# Mutating a minibinder against a YlxR domain-containing protein

The target is a YlxR domain-containing protein from Mycobacteriales.

Target sequence: MVHSDPSLHREKPPMRTCVGCRQCRPAAELVRLVADTGSRPPVVVIDHRKTMSGRGAWLHPDPECLGTAVQRKAFARAFRIGGLTVDSELLRREIESVATQRGRHKPATEEQVAEDMSTP

Starting binder sequence: ENKIIKFLKLVLDEKDTKEFINYLISKGVGFEESRENYRIILKLLDEKMGIDFGDEDVEELESL

The two are predicted to dock like this:
Amino acid sequence: MVHSDPSLHREKPPMRTCVGCRQCRPAAELVRLVADTGSRPPVVVIDHRKTMSGRGAWLHPDPECLGTAVQRKAFARAFRIGGLTVDSELLRREIESVATQRGRHKPATEEQVAEDMSTP
Amino acid sequence: ENKIIKFLKLVLDEKDTKEFINYLISKGVGFEESRENYRIILKLLDEKMGIDFGDEDVEELESL
């Protein structure tokens, strides 16, 4: 928490909803996906630092949540960019890398809400 | 059809659209087709549905 208003949110971290499983979790537990319109075609990429401008979608770093979001067309609906490419295999690999760095947690761990409550 | 409703149907599936409309009603947020109200609604989408938008989406709403 290093930016203007985030210091207030560190006491209760900002919450975001995973577009895959629809669970509300601290944003720190999720990844932000954005459309990179600088490429041709535009592609969905992970915004690792959560600083990229534009439309974003929040997702657990878990292949199951990614698969649900892809099946639901959540990225196409959210970004509304013609020709947008969602490379689900590449994203899956990148998401697994993020999960390894964060001490991986499963989307079916809603009962692990206690972990969120233990980090006020 | 109201532009806010059209937009929600584009960015959400049917179930989520209905849930978000009920959410707006519960927050006392109306369906006025104004830039100010679009910004309010997009901020609430960010917080509730896991989708965040910017000023570009206000313009897209107005173009519907």

All structures and binding effects described here are computed predictions, not measurements.

## 1. Val11→Ile/Gly54→Glu

The binder mutations Val11→Ile/Gly54→Glu are predicted to improve binding, and the variant becomes the parent sequence. In helix 1, Val11 only grazes target Arg77, Ala78 and Arg80, whereas the larger Ile11 rests against Arg80. The binder's loop residue 54, previously without a steady partner, now meets the target's Gly54, while binder Asp57 stops packing against target Arg55. Either new contact could account for the gain.

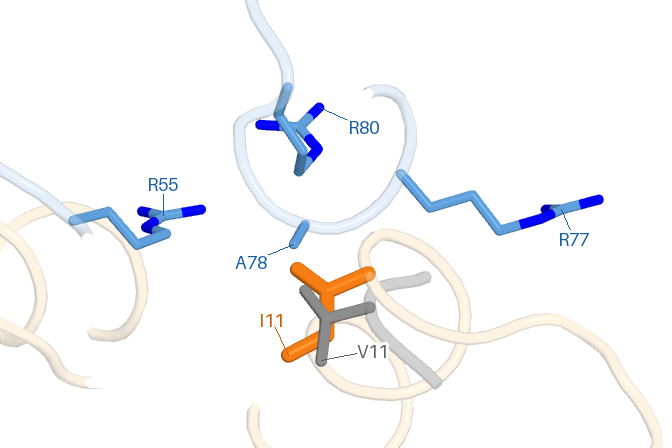
Val11→Ile, with the old side chain in gray, the new one in orange and target Arg55, Arg77, Ala78 and Arg80 in blue. Each close-up shows one of several predicted models, with close polar atoms joined by dashes; the text follows the consensus of the predictions, so the two can differ.

## 2. Leu10→Val/Asp16→Tyr

With Leu10→Val/Asp16→Tyr, the design ranks far worse. In the parent sequence, Leu10 of helix 1 lies against target Arg80, and Asp16 of helix 2 forms a salt bridge with target Arg22. Valine is shorter and tyrosine is uncharged, so both contacts may suffer, but the variant cannot be placed reliably on the target. Neither mutation is kept.

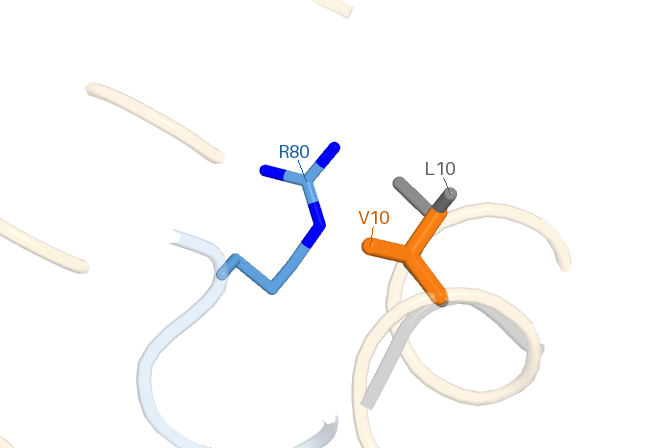
Leu10→Val beside target Arg80, with the variant laid onto the parent's pose.

## 3. Asp13→Glu/Glu59→Lys

Asp13→Glu/Glu59→Lys makes the modelled interaction stronger, and both mutations enter the parent sequence. Binder loop residue 13 leans on target Arg77 before and after, and residue 59 in helix 4 has no steady target partner in either form. The contacts therefore leave the gain unexplained, although a longer acidic side chain might sit more comfortably beside arginine.

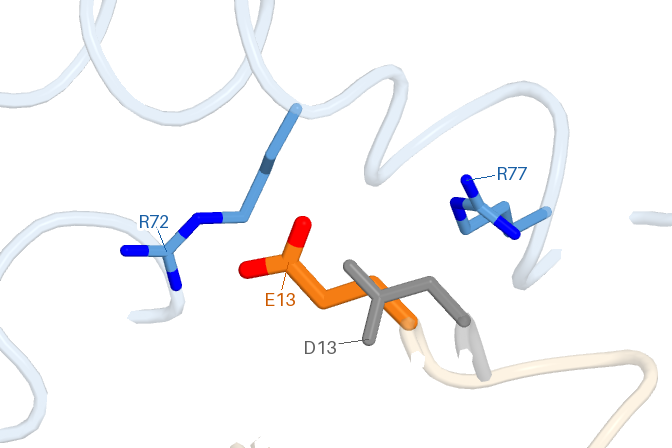
Asp13→Glu with target Arg72 and Arg77.

## 4. Met49→Phe/Ile51→Met

The Met49→Phe/Ile51→Met variant is far less likely to bind, by the model, and is set aside. The parent's Met49, in helix 3, lies along target Arg22, while its loop residue Ile51 fits against target Arg55 and Ala78. No dependable binding geometry emerges for the variant. Both replacements are still hydrophobic, which suggests that shape matters at one or both sites.

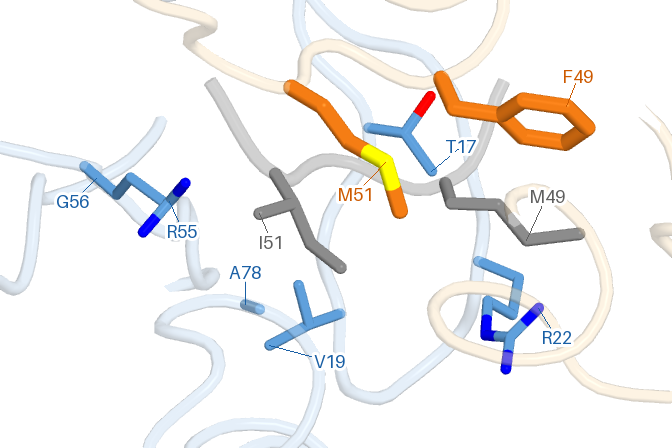
Met49→Phe/Ile51→Met among target Thr17, Val19, Arg22, Arg55, Gly56 and Ala78.

## 5. Asp16→Leu/Asp46→Ser

Asp16→Leu/Asp46→Ser is predicted to impair binding, so the parent sequence stays. Binder Leu16 still touches target Arg22 but cannot form the salt bridge. In helix 3, Ser46 gives up the bridge to target Arg16 and finds no steady replacement. Binder Met49 also loses its contact with Arg22.

New salt bridges appear, from binder Glu13 to target Arg72 and from binder Asp52 to Arg16, but apparently do not make up for these losses.

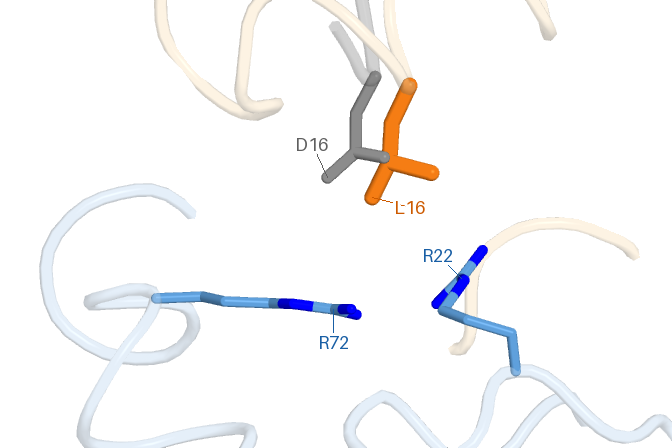
Asp16→Leu with target Arg22 and Arg72.

## 6. Asp46→Gln/Glu47→Asp

The variant carrying Asp46→Gln/Glu47→Asp ranks worse and is not retained. Binder Gln46 stays against target Arg16, but its neutral amide makes no salt bridge. The backbone of binder residue 47 still hydrogen-bonds to target Thr17. Binder Asp52 gains packing against target Trp58 and loses its side-chain hydrogen bond to the backbone of target Gly56. The missing charge is a plausible cause, though shortening residue 47 may contribute.

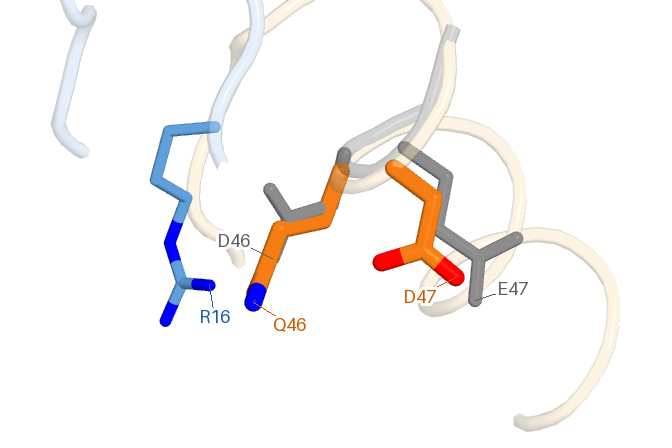
Asp46→Gln/Glu47→Asp with target Arg16.

## 7. Glu13→Ala/Phe53→Leu

After Glu13→Ala/Phe53→Leu, the modelled interaction gets much weaker, and the pair is dropped. Binder Ala13 hardly reaches target Arg77, while loop residue 53 keeps its contact with target Arg55. Binder Asp46 gains a hydrogen bond to target Trp58, but the side chain of binder Asp52 loses its bonds to Trp58 and the target's Gly56 backbone. Binder Met49 also leaves target Arg22. The smaller side chains may disturb the fit well beyond their own positions.

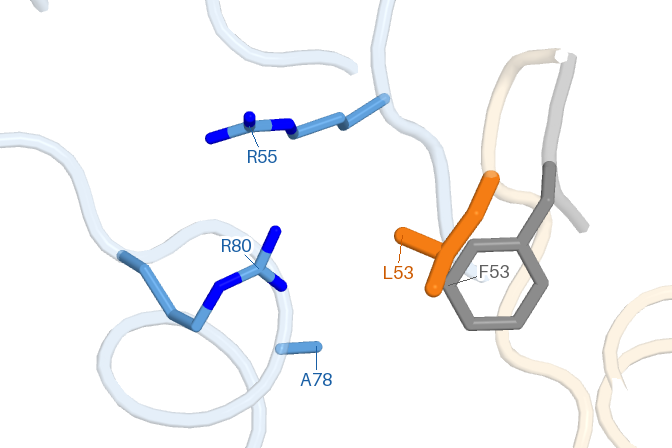
Phe53→Leu with target Arg55, Ala78 and Arg80.

## 8. Asp46→Asn

With Asp46→Asn alone, the binder is predicted to bind more weakly, so Asp46 remains. Asparagine has nearly the same shape but no charge, and the salt bridge gives way to glancing contacts with target Arg16 and Thr17. The contacts of binder Asp52 shift as in variant 6. This single mutation supports the inference that position 46 needs a negative charge, in keeping with the serine and glutamine variants.

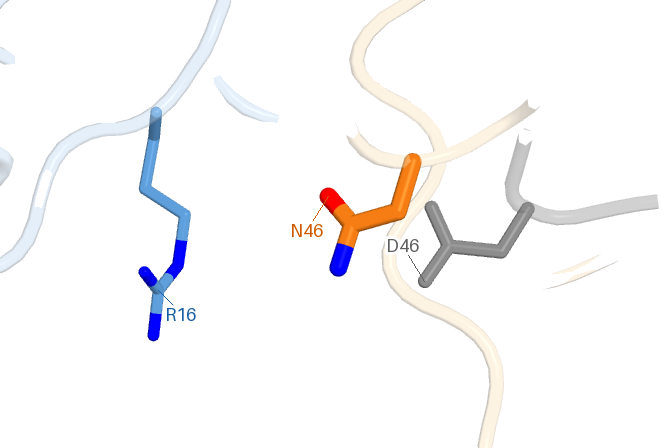
Asp46→Asn beside target Arg16.

## 9. Asp52→Glu

The Asp52→Glu variant is predicted to bind more tightly and becomes the parent sequence. This binder loop position keeps its salt bridge with target Arg32, its hydrogen bond to target Trp58, and its packing and backbone pairing with target Gly56. It gives up the side-chain hydrogen bond to Gly56, but adds a salt bridge with target Arg16 and lies against both Arg16 and Trp58. The extra methylene probably lets one carboxylate reach both arginines.

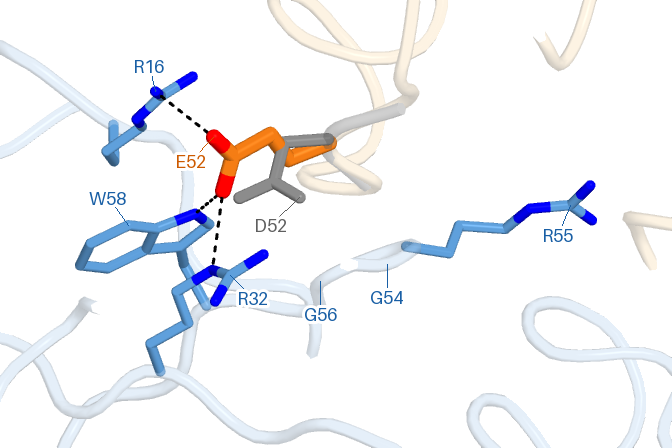
Asp52→Glu among target Arg16, Arg32, Gly54, Arg55, Gly56 and Trp58.

## 10. Asp46→Asn/Met49→Tyr

Combining Asp46→Asn/Met49→Tyr gives a design that ranks far worse and is discarded. Binder Asn46 again lacks the bridge to target Arg16, while Tyr49 maintains contact with target Arg22. Some new packing appears elsewhere, but binder Leu10, Ile51 and Glu52 lose theirs with target Arg80, Arg55 and Arg16, respectively. The drop exceeds that for Asn46 alone, so the bulky ring may add a cost, although the parent sequence has since changed.

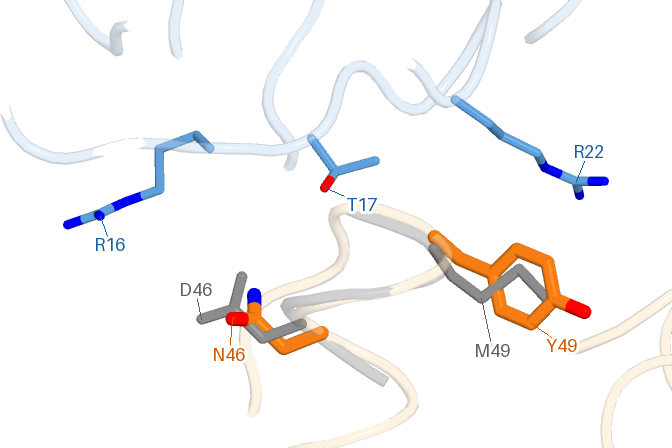
Asp46→Asn/Met49→Tyr with target Arg16, Thr17 and Arg22.

## 11. Glu47→Asp

By the model, Glu47→Asp makes the design far less likely to bind, and Glu47 stays. The hydrogen bond from this helix 3 backbone to target Thr17 persists, and binder Glu52 gains packing against target Arg32. These contacts do not explain so large a loss. Aspartate generally suits helices less well than glutamate, so an effect on the binder's own fold is possible.

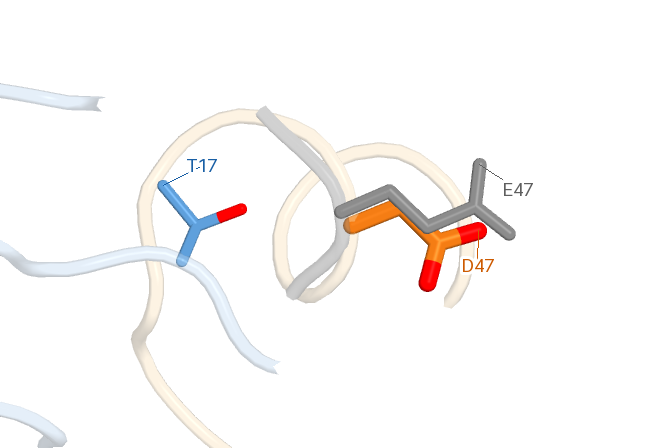
Glu47→Asp beside target Thr17.

## 12. Glu13→Val/Phe53→Trp

Glu13→Val/Phe53→Trp is predicted to impair binding severely and is not carried forward. Binder Val13 meets target Arg72 instead of Arg77, and Trp53 loses the phenylalanine's contact with target Arg55. Binder Ile51 also parts from Arg55, and Leu10 from target Arg80, although the backbones of binder Lys9 and Leu12 gain hydrogen bonds to Arg77. Tryptophan may be too large for this loop site, but its effect cannot be separated from losing the acid at position 13.

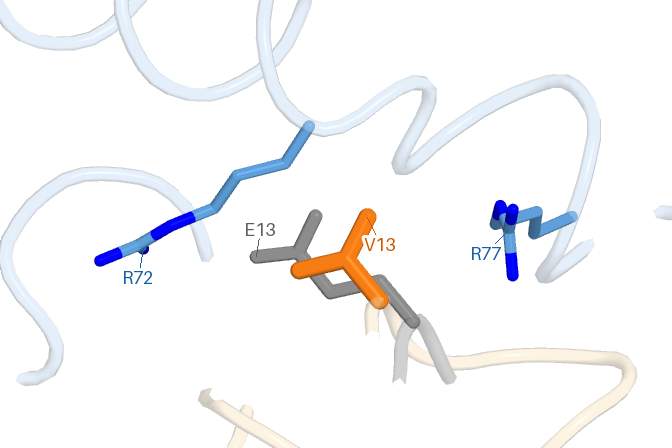
Glu13→Val with target Arg72 and Arg77.

## 13. Ile51→Tyr/Glu60→Ser

With Ile51→Tyr/Glu60→Ser, the modelled interaction weakens sharply, leaving the parent sequence unchanged. Binder Tyr51 touches target Val19, Ala74 and Ala78 but no longer Arg55. In helix 4, Ser60 loses the glutamate's salt bridges to target Arg55 and Arg80. Binder Asp57 picks up a bridge to Arg80, while the one between binder Asp46 and target Arg16 disappears. Lost charge pairing plausibly outweighs the new hydrophobic contacts.

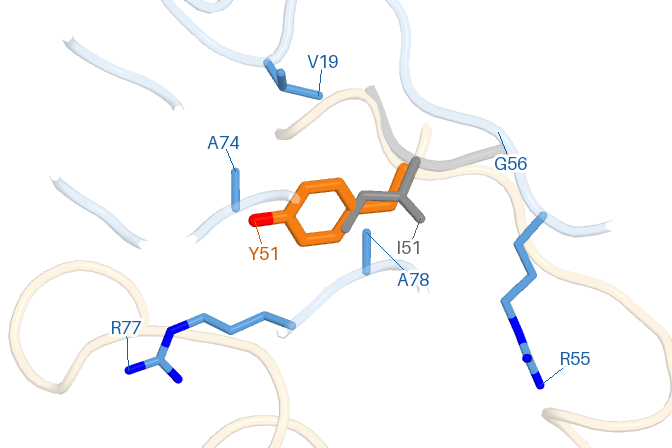
Ile51→Tyr among target Val19, Arg55, Gly56, Ala74, Arg77 and Ala78.

## 14. Glu13→Asp/Glu52→Leu

The Glu13→Asp/Glu52→Leu variant ranks far worse and is dropped. Its placement on the target is too uncertain to read contacts from. Binder residue 13, which lies against target Arg77 in the parent, simply returns to its starting identity. Leu52 is the likelier cause, though not isolated here, because it cannot reproduce the glutamate's salt bridges to target Arg16 and Arg32 or its side-chain hydrogen bond to target Trp58.

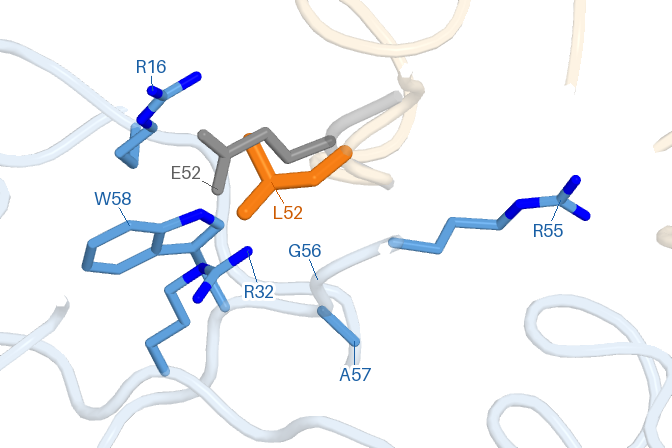
Glu52→Leu laid onto the parent's pose, with target Arg16, Arg32, Arg55, Gly56, Ala57 and Trp58.

## 15. Leu10→Phe/Phe53→Leu

A binder with Leu10→Phe/Phe53→Leu is predicted to bind much more weakly, and neither mutation is adopted. The parent sets Leu10 against target Arg80 and Phe53 against target Arg55, whereas the variant has no trustworthy bound arrangement. Exchanging the two residues preserves overall composition, so the position of the aromatic and aliphatic groups seems to matter.

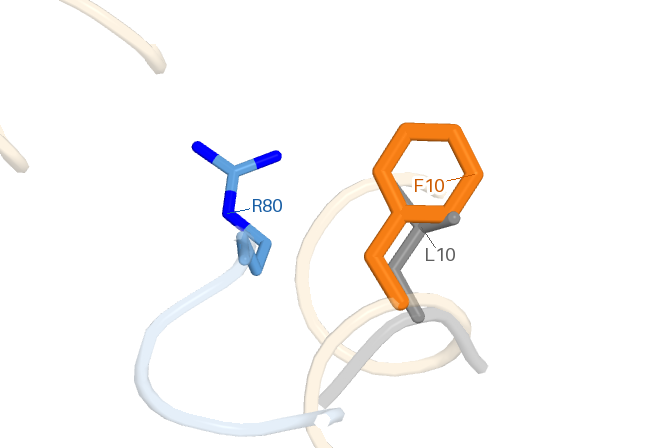
Leu10→Phe beside target Arg80.

## 16. Leu10→Lys/Glu60→Arg

Leu10→Lys/Glu60→Arg leaves the design far less likely to bind, by the model, and the parent sequence stands. Both original binder residues contact target Arg80, and Glu60 forms salt bridges with it and with target Arg55. Positive charges here would be expected to repel those arginines, although the variant yields no reliable complex in which to check this.

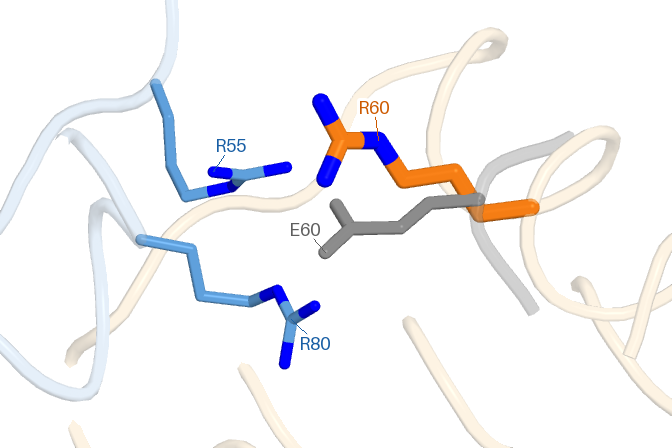
Glu60→Arg with target Arg55 and Arg80.

## The resulting design and what the predictions favor

The best design is variant 9, which carries Val11→Ile/Asp13→Glu/Asp52→Glu/Gly54→Glu/Glu59→Lys. It ranks far better than the start, and its interface is predicted with confidence. Of these mutations, only Asp52→Glu is tested alone.

Final binder sequence: ENKIIKFLKLILEEKDTKEFINYLISKGVGFEESRENYRIILKLLDEKMGIEFEDEDVKELESL

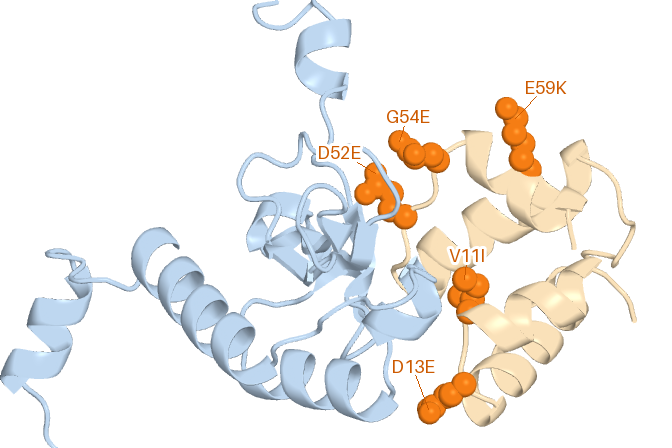
The whole final complex, with the target in pale blue, the binder in pale orange and side chains that differ from the start as orange spheres.

The predictions favor a binder that meets this arginine-rich surface with well-placed acids. At the center, binder Glu52 bridges target Arg16 and Arg32 and is preferred to the shorter aspartate, while the backbones of binder Gly50 and Glu52 pair with target Trp58 and Gly56. Around this loop, binder Asp16 pairs with target Arg22, Asp46 with Arg16, Asp57 with Arg55, and Glu60 with Arg55 and Arg80.

The arginines also offer surfaces for nonpolar packing. The favored binder places Leu10 and Ile11 against target Arg80, Met49 against Arg22, and Ile51 and Phe53 against Arg55. It also has glutamates at loop positions 13 and 54, beside target Arg77 and Gly54.

The predictions argue against neutralizing binder Asp46 or shortening Glu47 to aspartate, each costly on its own. On the less direct evidence of paired mutations, they also disfavor removing the acids at binder positions 13, 16, 52 and 60, reshaping the hydrophobic side chains at 10, 49, 51 and 53, and placing positive charge opposite target Arg55 and Arg80.